Q: What is the target?

A: It is a LysR family transcriptional regulator from Hyphomicrobiales, possibly just one domain of the protein. The site combines a helical surface with neighbouring strands and loops. The binder is a nanobody.

Q: Here is the target sequence: MDAEALNTFLTVYRQRGFSNAARVLNRTQPAISHRISLLEQELGIPLFERMSTGIALSQAGRVLLPYP

And here is the starting nanobody: QVQLVESGGGSVQAGGSLRLSCAASGNTFIVKVFGWFRQAPGKEREGVAALVTGNGKTYYADSVKGRFTVSLDNAKNTVYLQMNSLKPEDTALYYCAASLYPGRGKLGSEDSMDYWGQGTQVTVSA

Predicted starting complex, target first:
Amino acid sequence: MDAEALNTFLTVYRQRGFSNAARVLNRTQPAISHRISLLEQELGIPLFERMSTGIALSQAGRVLLPYP
Amino acid sequence: QVQLVESGGGSVQAGGSLRLSCAASGNTFIVKVFGWFRQAPGKEREGVAALVTGNGKTYYADSVKGRFTVSLDNAKNTVYLQMNSLKPEDTALYYCAASLYPGRGKLGSEDSMDYWGQGTQVTVSA
């Protein structure tokens, strides 16, 4: 997993959505969605869950969060 | 690029049925979720049904469970919404949507969808 994939993941988490992350990263939303999908395939774990209010970090995805 | 074109909308009396179609074209093999949304006059657009392409799992809004069925014909790249026992409150503009990210659990919000169709009108008269 490269640093750009991790940065994309963290941006989606911090911005609470693919649309917001796309805006911040100056990318299209489909590009962000696809990058996260590929990252999930590489890791074999779900990173986010779909909620009625948006995208939320899955319990398994917490392993990618940095610690202070 | 993914393009989505809905069809099958129309007018029907309460208790009737309609089947909506959503033809997907372009780079469709990377689509991970198809969803149906609807927007009634004066209301926010809401999720109705979703289908995860990888495992075929489906999700429905409580208001349509037992009456609506979402399905996918992979050979035709076409998603269907079978709507039975229609009620006047089902009257809305129905949208097909697609996401390149599979996710888990629920219908999701419209923010989670990457591509949208133009919508097809469904009108249910009393």
């Amino acid at each position: 997993m490269d640093a750009e994939a991790l940065n994309t993941f963290l941006t989606v988490y911090r911005q609470r959505g693919f649309s917001n992350a796309a805006r911040v990263l100056n990318r299209t939303q489909p590009a962000i969605s696809h990058r996260i999908s590929l990252l999930e395939q590489e890791l074999g774990i779900p990173l986010f869950e779909r909620m009625s209010t948006g995208i939320a970090l899955s319990q398994a995805g917490r392993v990618l969060l940095p610690y202070p | 690029q993914v393009q989505l074109v809905e069809s099958g909308g129309g007018s029907v009396q309460a208790g009737g049925s309609l089947r909506l179609s959503c033809a997907a074209s372009g780079n469709t093999f990377i689509v991970k979720v198809f969803g149906w949304f609807r927007q009634a006059p004066g209301k926010e657009r809401e999720g109705v049904a979703a289908l995860v392409t990888g495992n075929g799992k489906t999700y429905y809004a409580d208001s349509v469970k037992g009456r609506f069925t979402v399905s996918l014909d992979n050979a035709k790249n076409t998603v269907y919404l079978q709507m039975n026992s229609l009620k006047p409150e089902d009257t809305a503009l129905y949208y097909c949507a697609a996401s390149l990210y599979p996710g888990r659990g629920k219908l999701g919000s419209e923010d989670s969808m990457d591509y949208w169709g133009q919508g097809t009108q469904v009108t249910v008269s009393a």

How do they meet?

A: The nanobody uses its CDR3 loop, which lies against the target's helical residues around Gln29 to Glu40 and its strands and loops from Pro46 to Ile55. Numbering runs sequentially along each chain, with no antibody scheme. Every structure and outcome here is a computed prediction, not a measurement. Each design is made from, and compared with, the best so far: the incumbent.

Q: What happens with Pro102→Gln and Ser109→Asn together?

A: The pair gives a better predicted binder, which becomes the incumbent. Gln102 keeps proline's backbone hydrogen bond to the target's Arg50. Ser109 paired backbone to backbone with the target's Met51, whereas Asn109 bonds to the backbone of Thr53. The binder's Arg104 also gains a backbone pairing with the target's Phe48. This design alone cannot apportion the credit.

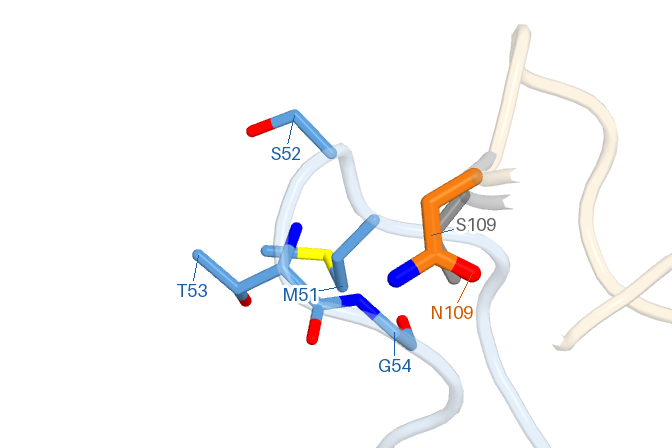
Ser109→Asn beside the target's Met51, Ser52, Thr53 and Gly54, with the old side chain gray, the new one orange and target residues blue. Throughout, dashed lines are the polar contacts of just the one model drawn; the text goes by what most predictions agree on, which may be fewer bonds.

Q: What about Asp114→Gln?

A: That is expected to reduce affinity sharply. Asp114 hydrogen-bonds to the target's Gln29 and Ser33 and rests against Pro30. With glutamine, no reliable binding pose emerges. It is longer and uncharged, so the site may need the reach or charge of a short carboxylate.

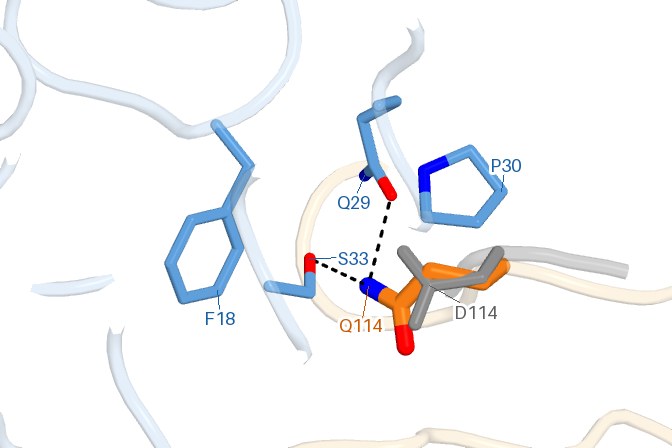
Asp114→Gln with the target's Phe18, Gln29, Pro30 and Ser33.

Q: And Tyr101→Ile?

A: It makes a far poorer predicted binder. Tyr101 nestles among the target's Phe18, Ser33, Ile36, Ser37, Glu40 and Phe48. It hydrogen-bonds to Glu40 and the Phe48 backbone, while its own backbone bonds to Arg50. The isoleucine design cannot be placed with confidence, plausibly because it lacks both the broad ring and the polar tip.

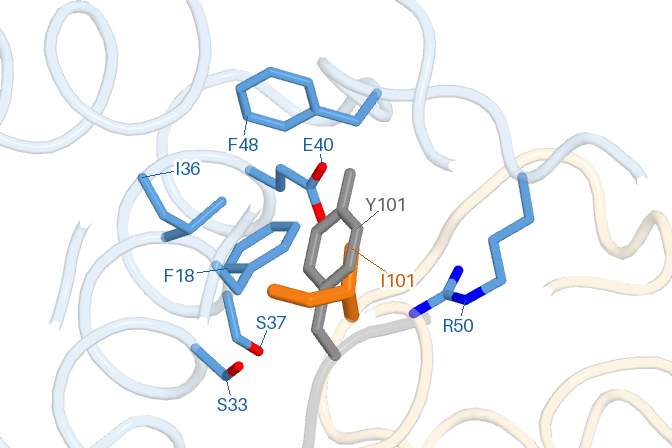
Tyr101→Ile among the target's Phe18, Ser33, Ile36, Ser37, Glu40, Phe48 and Arg50.

Q: What if Gln102→Pro restores the original residue, with Asn109 left in place?

A: The reversal is expected to hurt. Either residue bonds through its backbone to the target's Arg50, but with proline the binder's Arg104 loses its pairing with the target's Phe48. So Gln102 contributes in its own right, perhaps because proline's ring restricts the loop shape that this pairing needs.

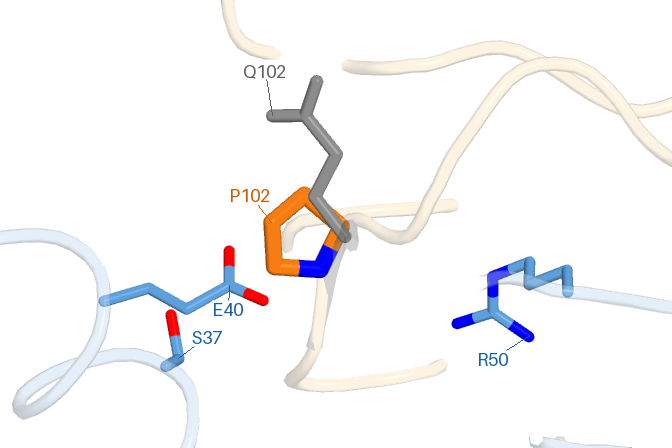
Gln102→Pro near the target's Ser37, Glu40 and Arg50.

Q: How does Leu100→Ile fare?

A: It is a poorer predicted binder. Both side chains lie against the target's Pro30, Ser33 and His34, but the backbone hydrogen bond to Ser37 disappears. The binder's Asp114 also loses its bond to the target's Gln29, although Asn109 gains contact with the target's Gly54. Isoleucine branches closer to the backbone, which may shift the loop on the helix.

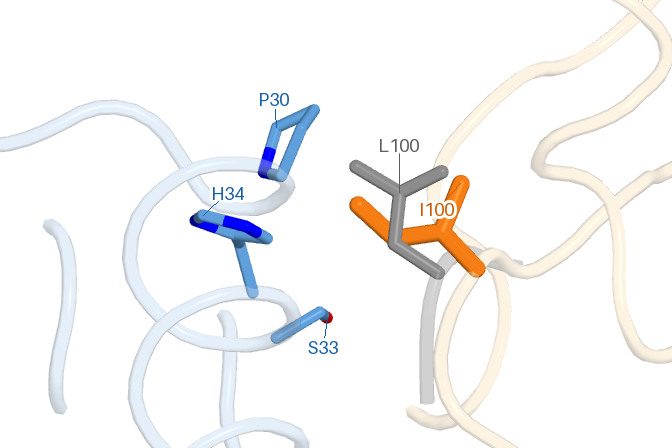
Leu100→Ile against the target's Pro30, Ser33 and His34.

Q: What do Leu100→Met and Asn109→Lys do together?

A: They are expected to reduce affinity. Met100 keeps the bond to the target's Ser37 and the packing on Pro30 and His34, but lets go of Ser33. Lys109 lies along the target's Ser52, Thr53 and Gly54 without asparagine's hydrogen bond to the Thr53 backbone. Either loss could be responsible.

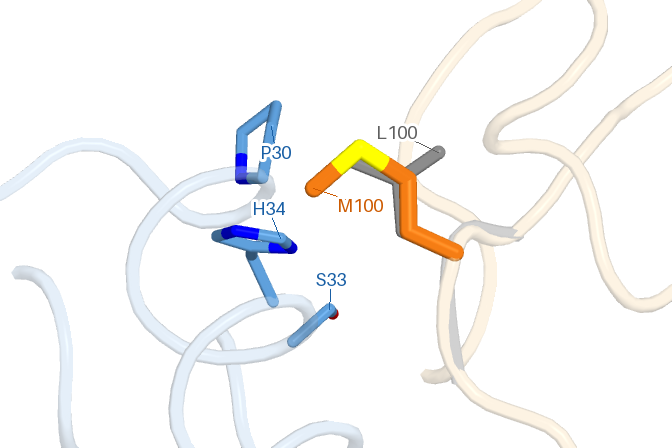
Leu100→Met against the target's Pro30, Ser33 and His34.

Q: What comes of Asp114→Pro?

A: The predicted binder is much poorer, with no dependable pose. Proline's side chain cannot make aspartate's hydrogen bonds to the target's Gln29 and Ser33, and it constrains the backbone. Since polar glutamine also fares badly, the preference seems specific to aspartate's size and chemistry.

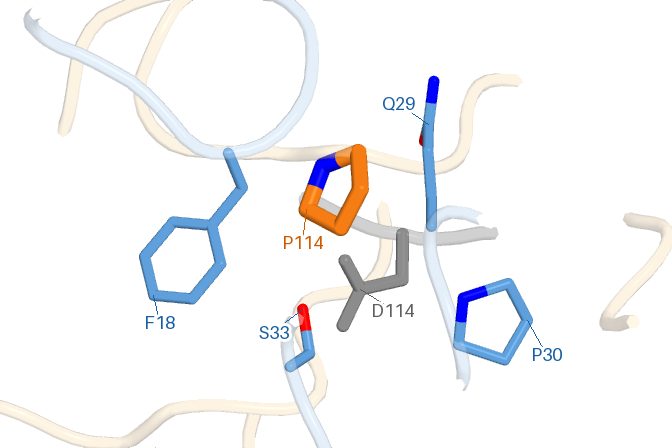
Asp114→Pro with the target's Phe18, Gln29, Pro30 and Ser33.

Q: And Met113→Tyr?

A: This mutation is expected to enhance affinity and is carried forward. Tyr113 keeps methionine's backbone bond to the target's Gln29 and adds packing against Arg50. Aromatic rings suit arginine's flat, charged end, which may explain the gain. Elsewhere, the binder's Ile30 meets the target's His34, and Lys106 pairs with the backbone of the target's Arg50 as Gln102 loses its bond to that residue.

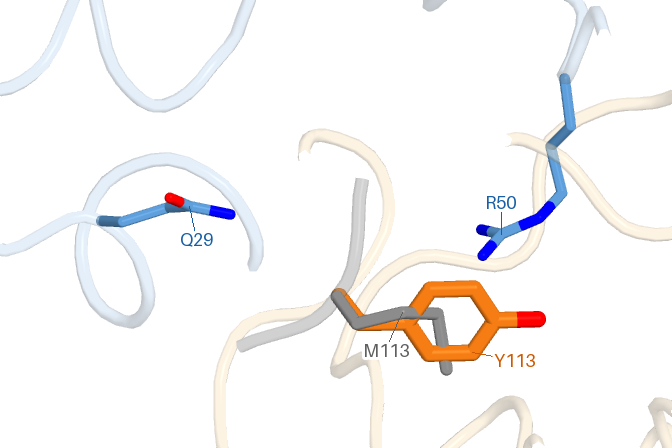
Met113→Tyr beside the target's Gln29 and Arg50.

Q: What does Arg104→Thr do?

A: Predicted affinity is essentially unchanged, so the incumbent stays. Arg104 lies against the target's Pro46 and Glu49, forms a salt bridge with Glu49, and pairs with the backbones of Phe48 and Arg50. Threonine retains only the Pro46 contact and the Phe48 pairing, suggesting that the salt bridge adds little.

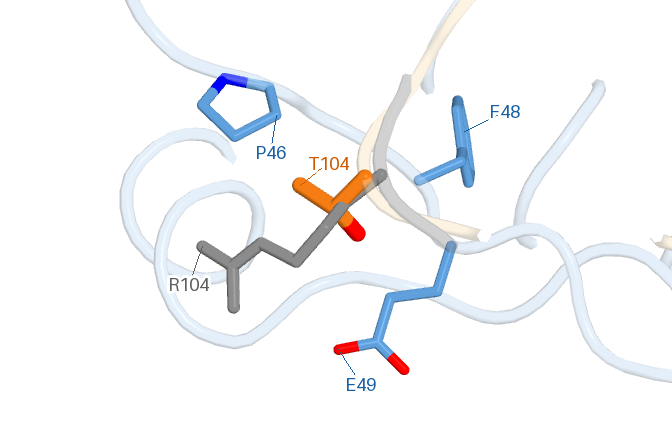
Arg104→Thr beside the target's Pro46, Phe48 and Glu49.

Q: How about Gly108→Glu?

A: It is expected to hurt. Gly108 grazes the target's Arg50, Met51 and Ser52, and glutamate brushes only Ser52. The binder's Asn109 trades its bond to the target's Thr53 backbone for one to Met51, while Asp111 loses hold of the target's Gly17 and Ser19. The binder's Gln102 and Leu107 pick up contacts with the target's Arg50, evidently without compensating. Glycine may permit a turn that other residues disturb.

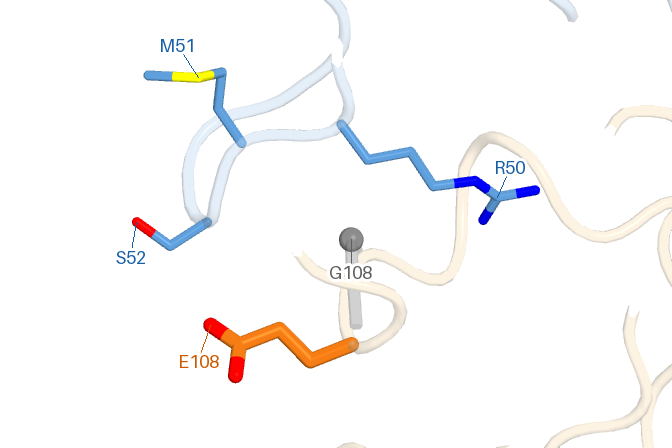
Gly108→Glu near the target's Arg50, Met51 and Ser52.

Q: What is the effect of Tyr115→Met?

A: A poorer predicted binder results. Both residues rest on the target's Pro30, so the contacts alone do not explain it. A flat aromatic ring may simply cover proline better than a flexible chain does.

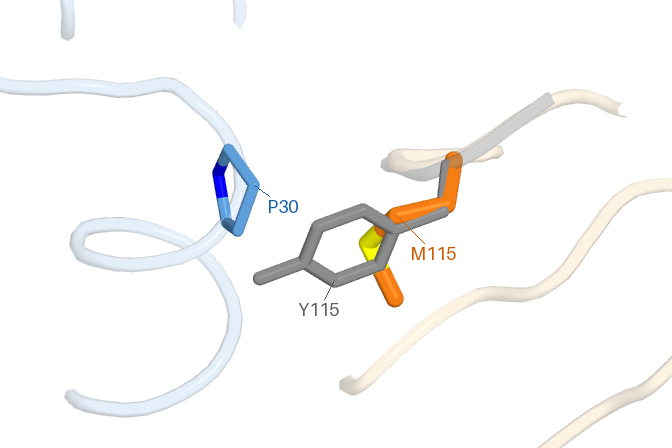
Tyr115→Met against the target's Pro30.

Q: And Arg104→Trp?

A: Tryptophan is expected to reduce affinity greatly. It keeps the packing on the target's Pro46 and Glu49 and the backbone pairing with Phe48 and Arg50, and the binder's Gln102 regains its bond to the target's Arg50. The Glu49 salt bridge goes, but threonine loses that without penalty. Bulk may be the problem, though the contacts show no clear cause.

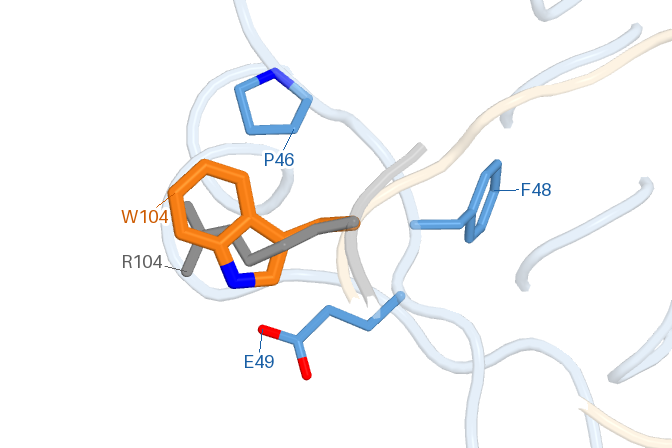
Arg104→Trp beside the target's Pro46, Phe48 and Glu49.

Q: What happens with Tyr115→Asp?

A: That design is a far poorer predicted binder. Tyrosine covers the target's Pro30, whereas aspartate yields no trustworthy pose. A small charged group is a poor partner for a nonpolar ring, which could be why it fares worse than methionine.

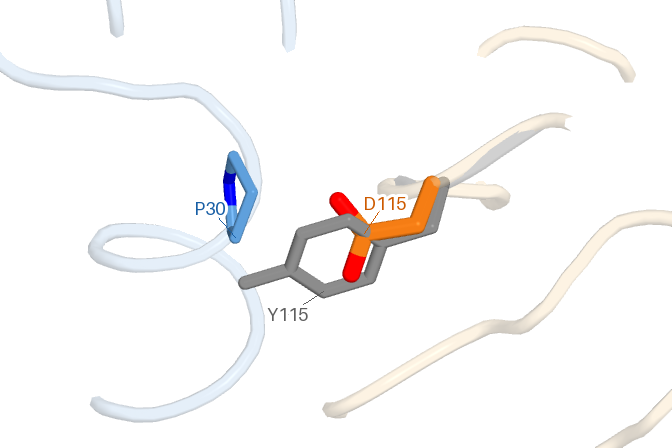
Tyr115→Asp by the target's Pro30, with the variant laid onto the earlier design's pose.

Q: What about Ser112→Gly?

A: It is expected to help, and this design takes over as incumbent. Ser112 bonds through its backbone to the target's Arg50 and touches Ile55, while glycine only skims these and Phe18, Gln29 and Ser33. The binder's Gln102 regains its bond to the target's Arg50, and Asn109 adds packing and a hydrogen bond at the target's Ser52. Meanwhile, the binder's Ile30 leaves the target's His34, Lys106 loses its pairing with the target's Arg50, and Asp111 its bond to the target's Ser19. The tradeoff is not obvious, but glycine may let the loop settle more comfortably.

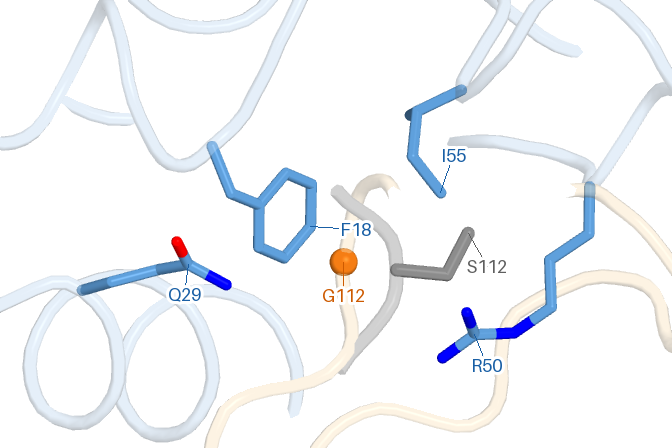
Ser112→Gly near the target's Phe18, Gln29, Arg50 and Ile55.

Q: How does Arg104→Thr do with Gly112 in place?

A: Again it makes little predicted difference, and arginine stays. In this incumbent, Arg104 has no salt bridge to lose. Threonine preserves the packing on the target's Pro46 and Glu49 and the Phe48 backbone pairing, dropping the one with Arg50. A long, positive side chain appears optional here.

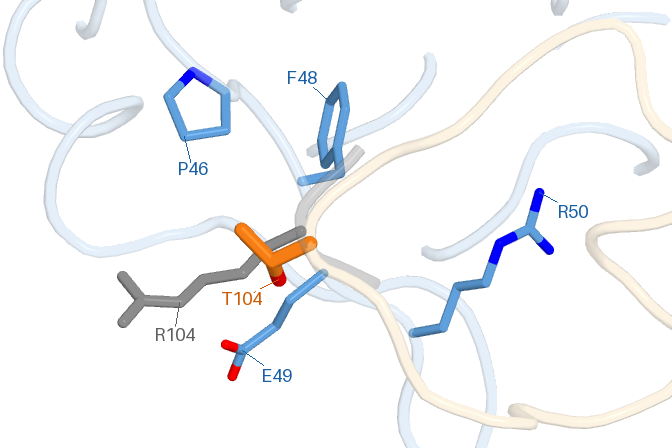
Arg104→Thr beside the target's Pro46, Phe48, Glu49 and Arg50.

Q: What do Gln102→Trp and Gly108→Val give together?

A: They are expected to hurt badly. Trp102 keeps the backbone bond to the target's Arg50, while Val108 has no lasting contact where glycine grazed Arg50 to Ser52. The binder's Arg104 loses its pairing with the target's Phe48, and Asn109 loses its packing on the target's Ser52 and its bond to Thr53. New contacts form, from the binder's Gly103 to the target's Arg50 and from Lys106 to the target's Arg50 and Met51. The losses echo those with Pro102 and Glu108, but neither mutation can be singled out.

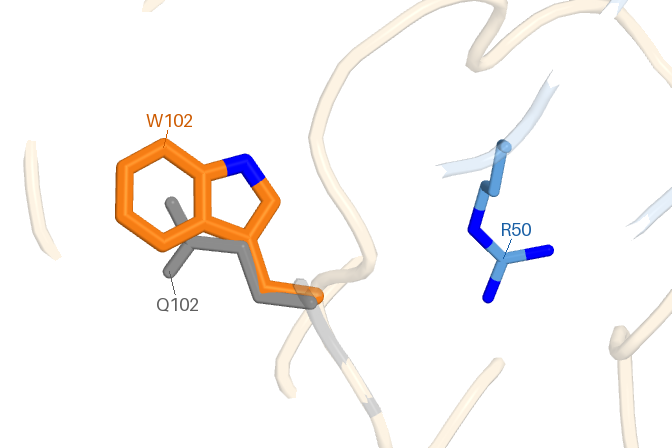
Gln102→Trp beside the target's Arg50.

Q: Which design is best overall?

A: The one carrying Pro102→Gln, Ser109→Asn, Met113→Tyr and Ser112→Gly. It is a far better predicted binder than the start, with moderate confidence in its interface.

Its sequence is: QVQLVESGGGSVQAGGSLRLSCAASGNTFIVKVFGWFRQAPGKEREGVAALVTGNGKTYYADSVKGRFTVSLDNAKNTVYLQMNSLKPEDTALYYCAASLYQGRGKLGNEDGYDYWGQGTQVTVSA

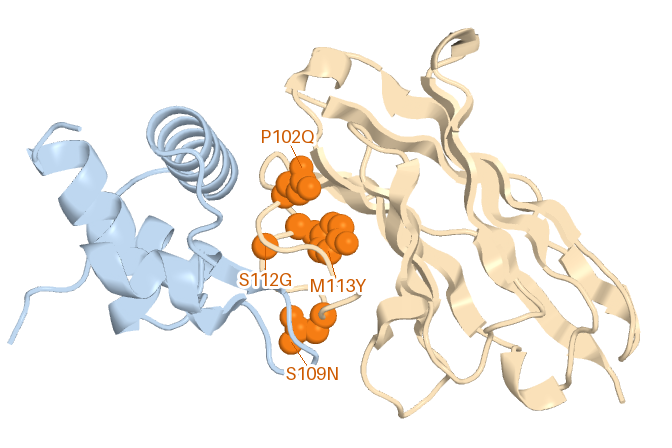
The whole final complex, with the target pale blue, the binder pale orange and side chains that differ from the start as orange spheres.

Q: What does this target want from a binder?

A: The predictions favor a CDR3 anchored on the target's helical surface. Tyr101 supplies a ring with a polar tip between the target's Phe18, Ile36, Glu40 and Phe48, and Asp114 offers a short carboxylate to the target's Gln29 and Ser33. Leu100 and Tyr115 cover the target's Pro30, with leucine preferred over isoleucine and the aromatic ring over methionine or aspartate.

Along the target's strands and loops, they favor backbone hydrogen bonding. Gln102 seems to let binder residue 104 pair with the target's Phe48, and either arginine or threonine serves at 104. Asn109 reaches the backbone of the target's Ser52 and Thr53, though its benefit is never isolated. Tyrosine is favored at binder position 113, although its packing on the target's Arg50 does not persist in the best design. Glycine suits 108 and 112, probably by leaving the loop room to turn.

The changes to avoid, on these predictions, are replacing the binder's Tyr101 or Asp114, or putting proline at 102, tryptophan at 104, glutamate at 108 or aspartate at 115.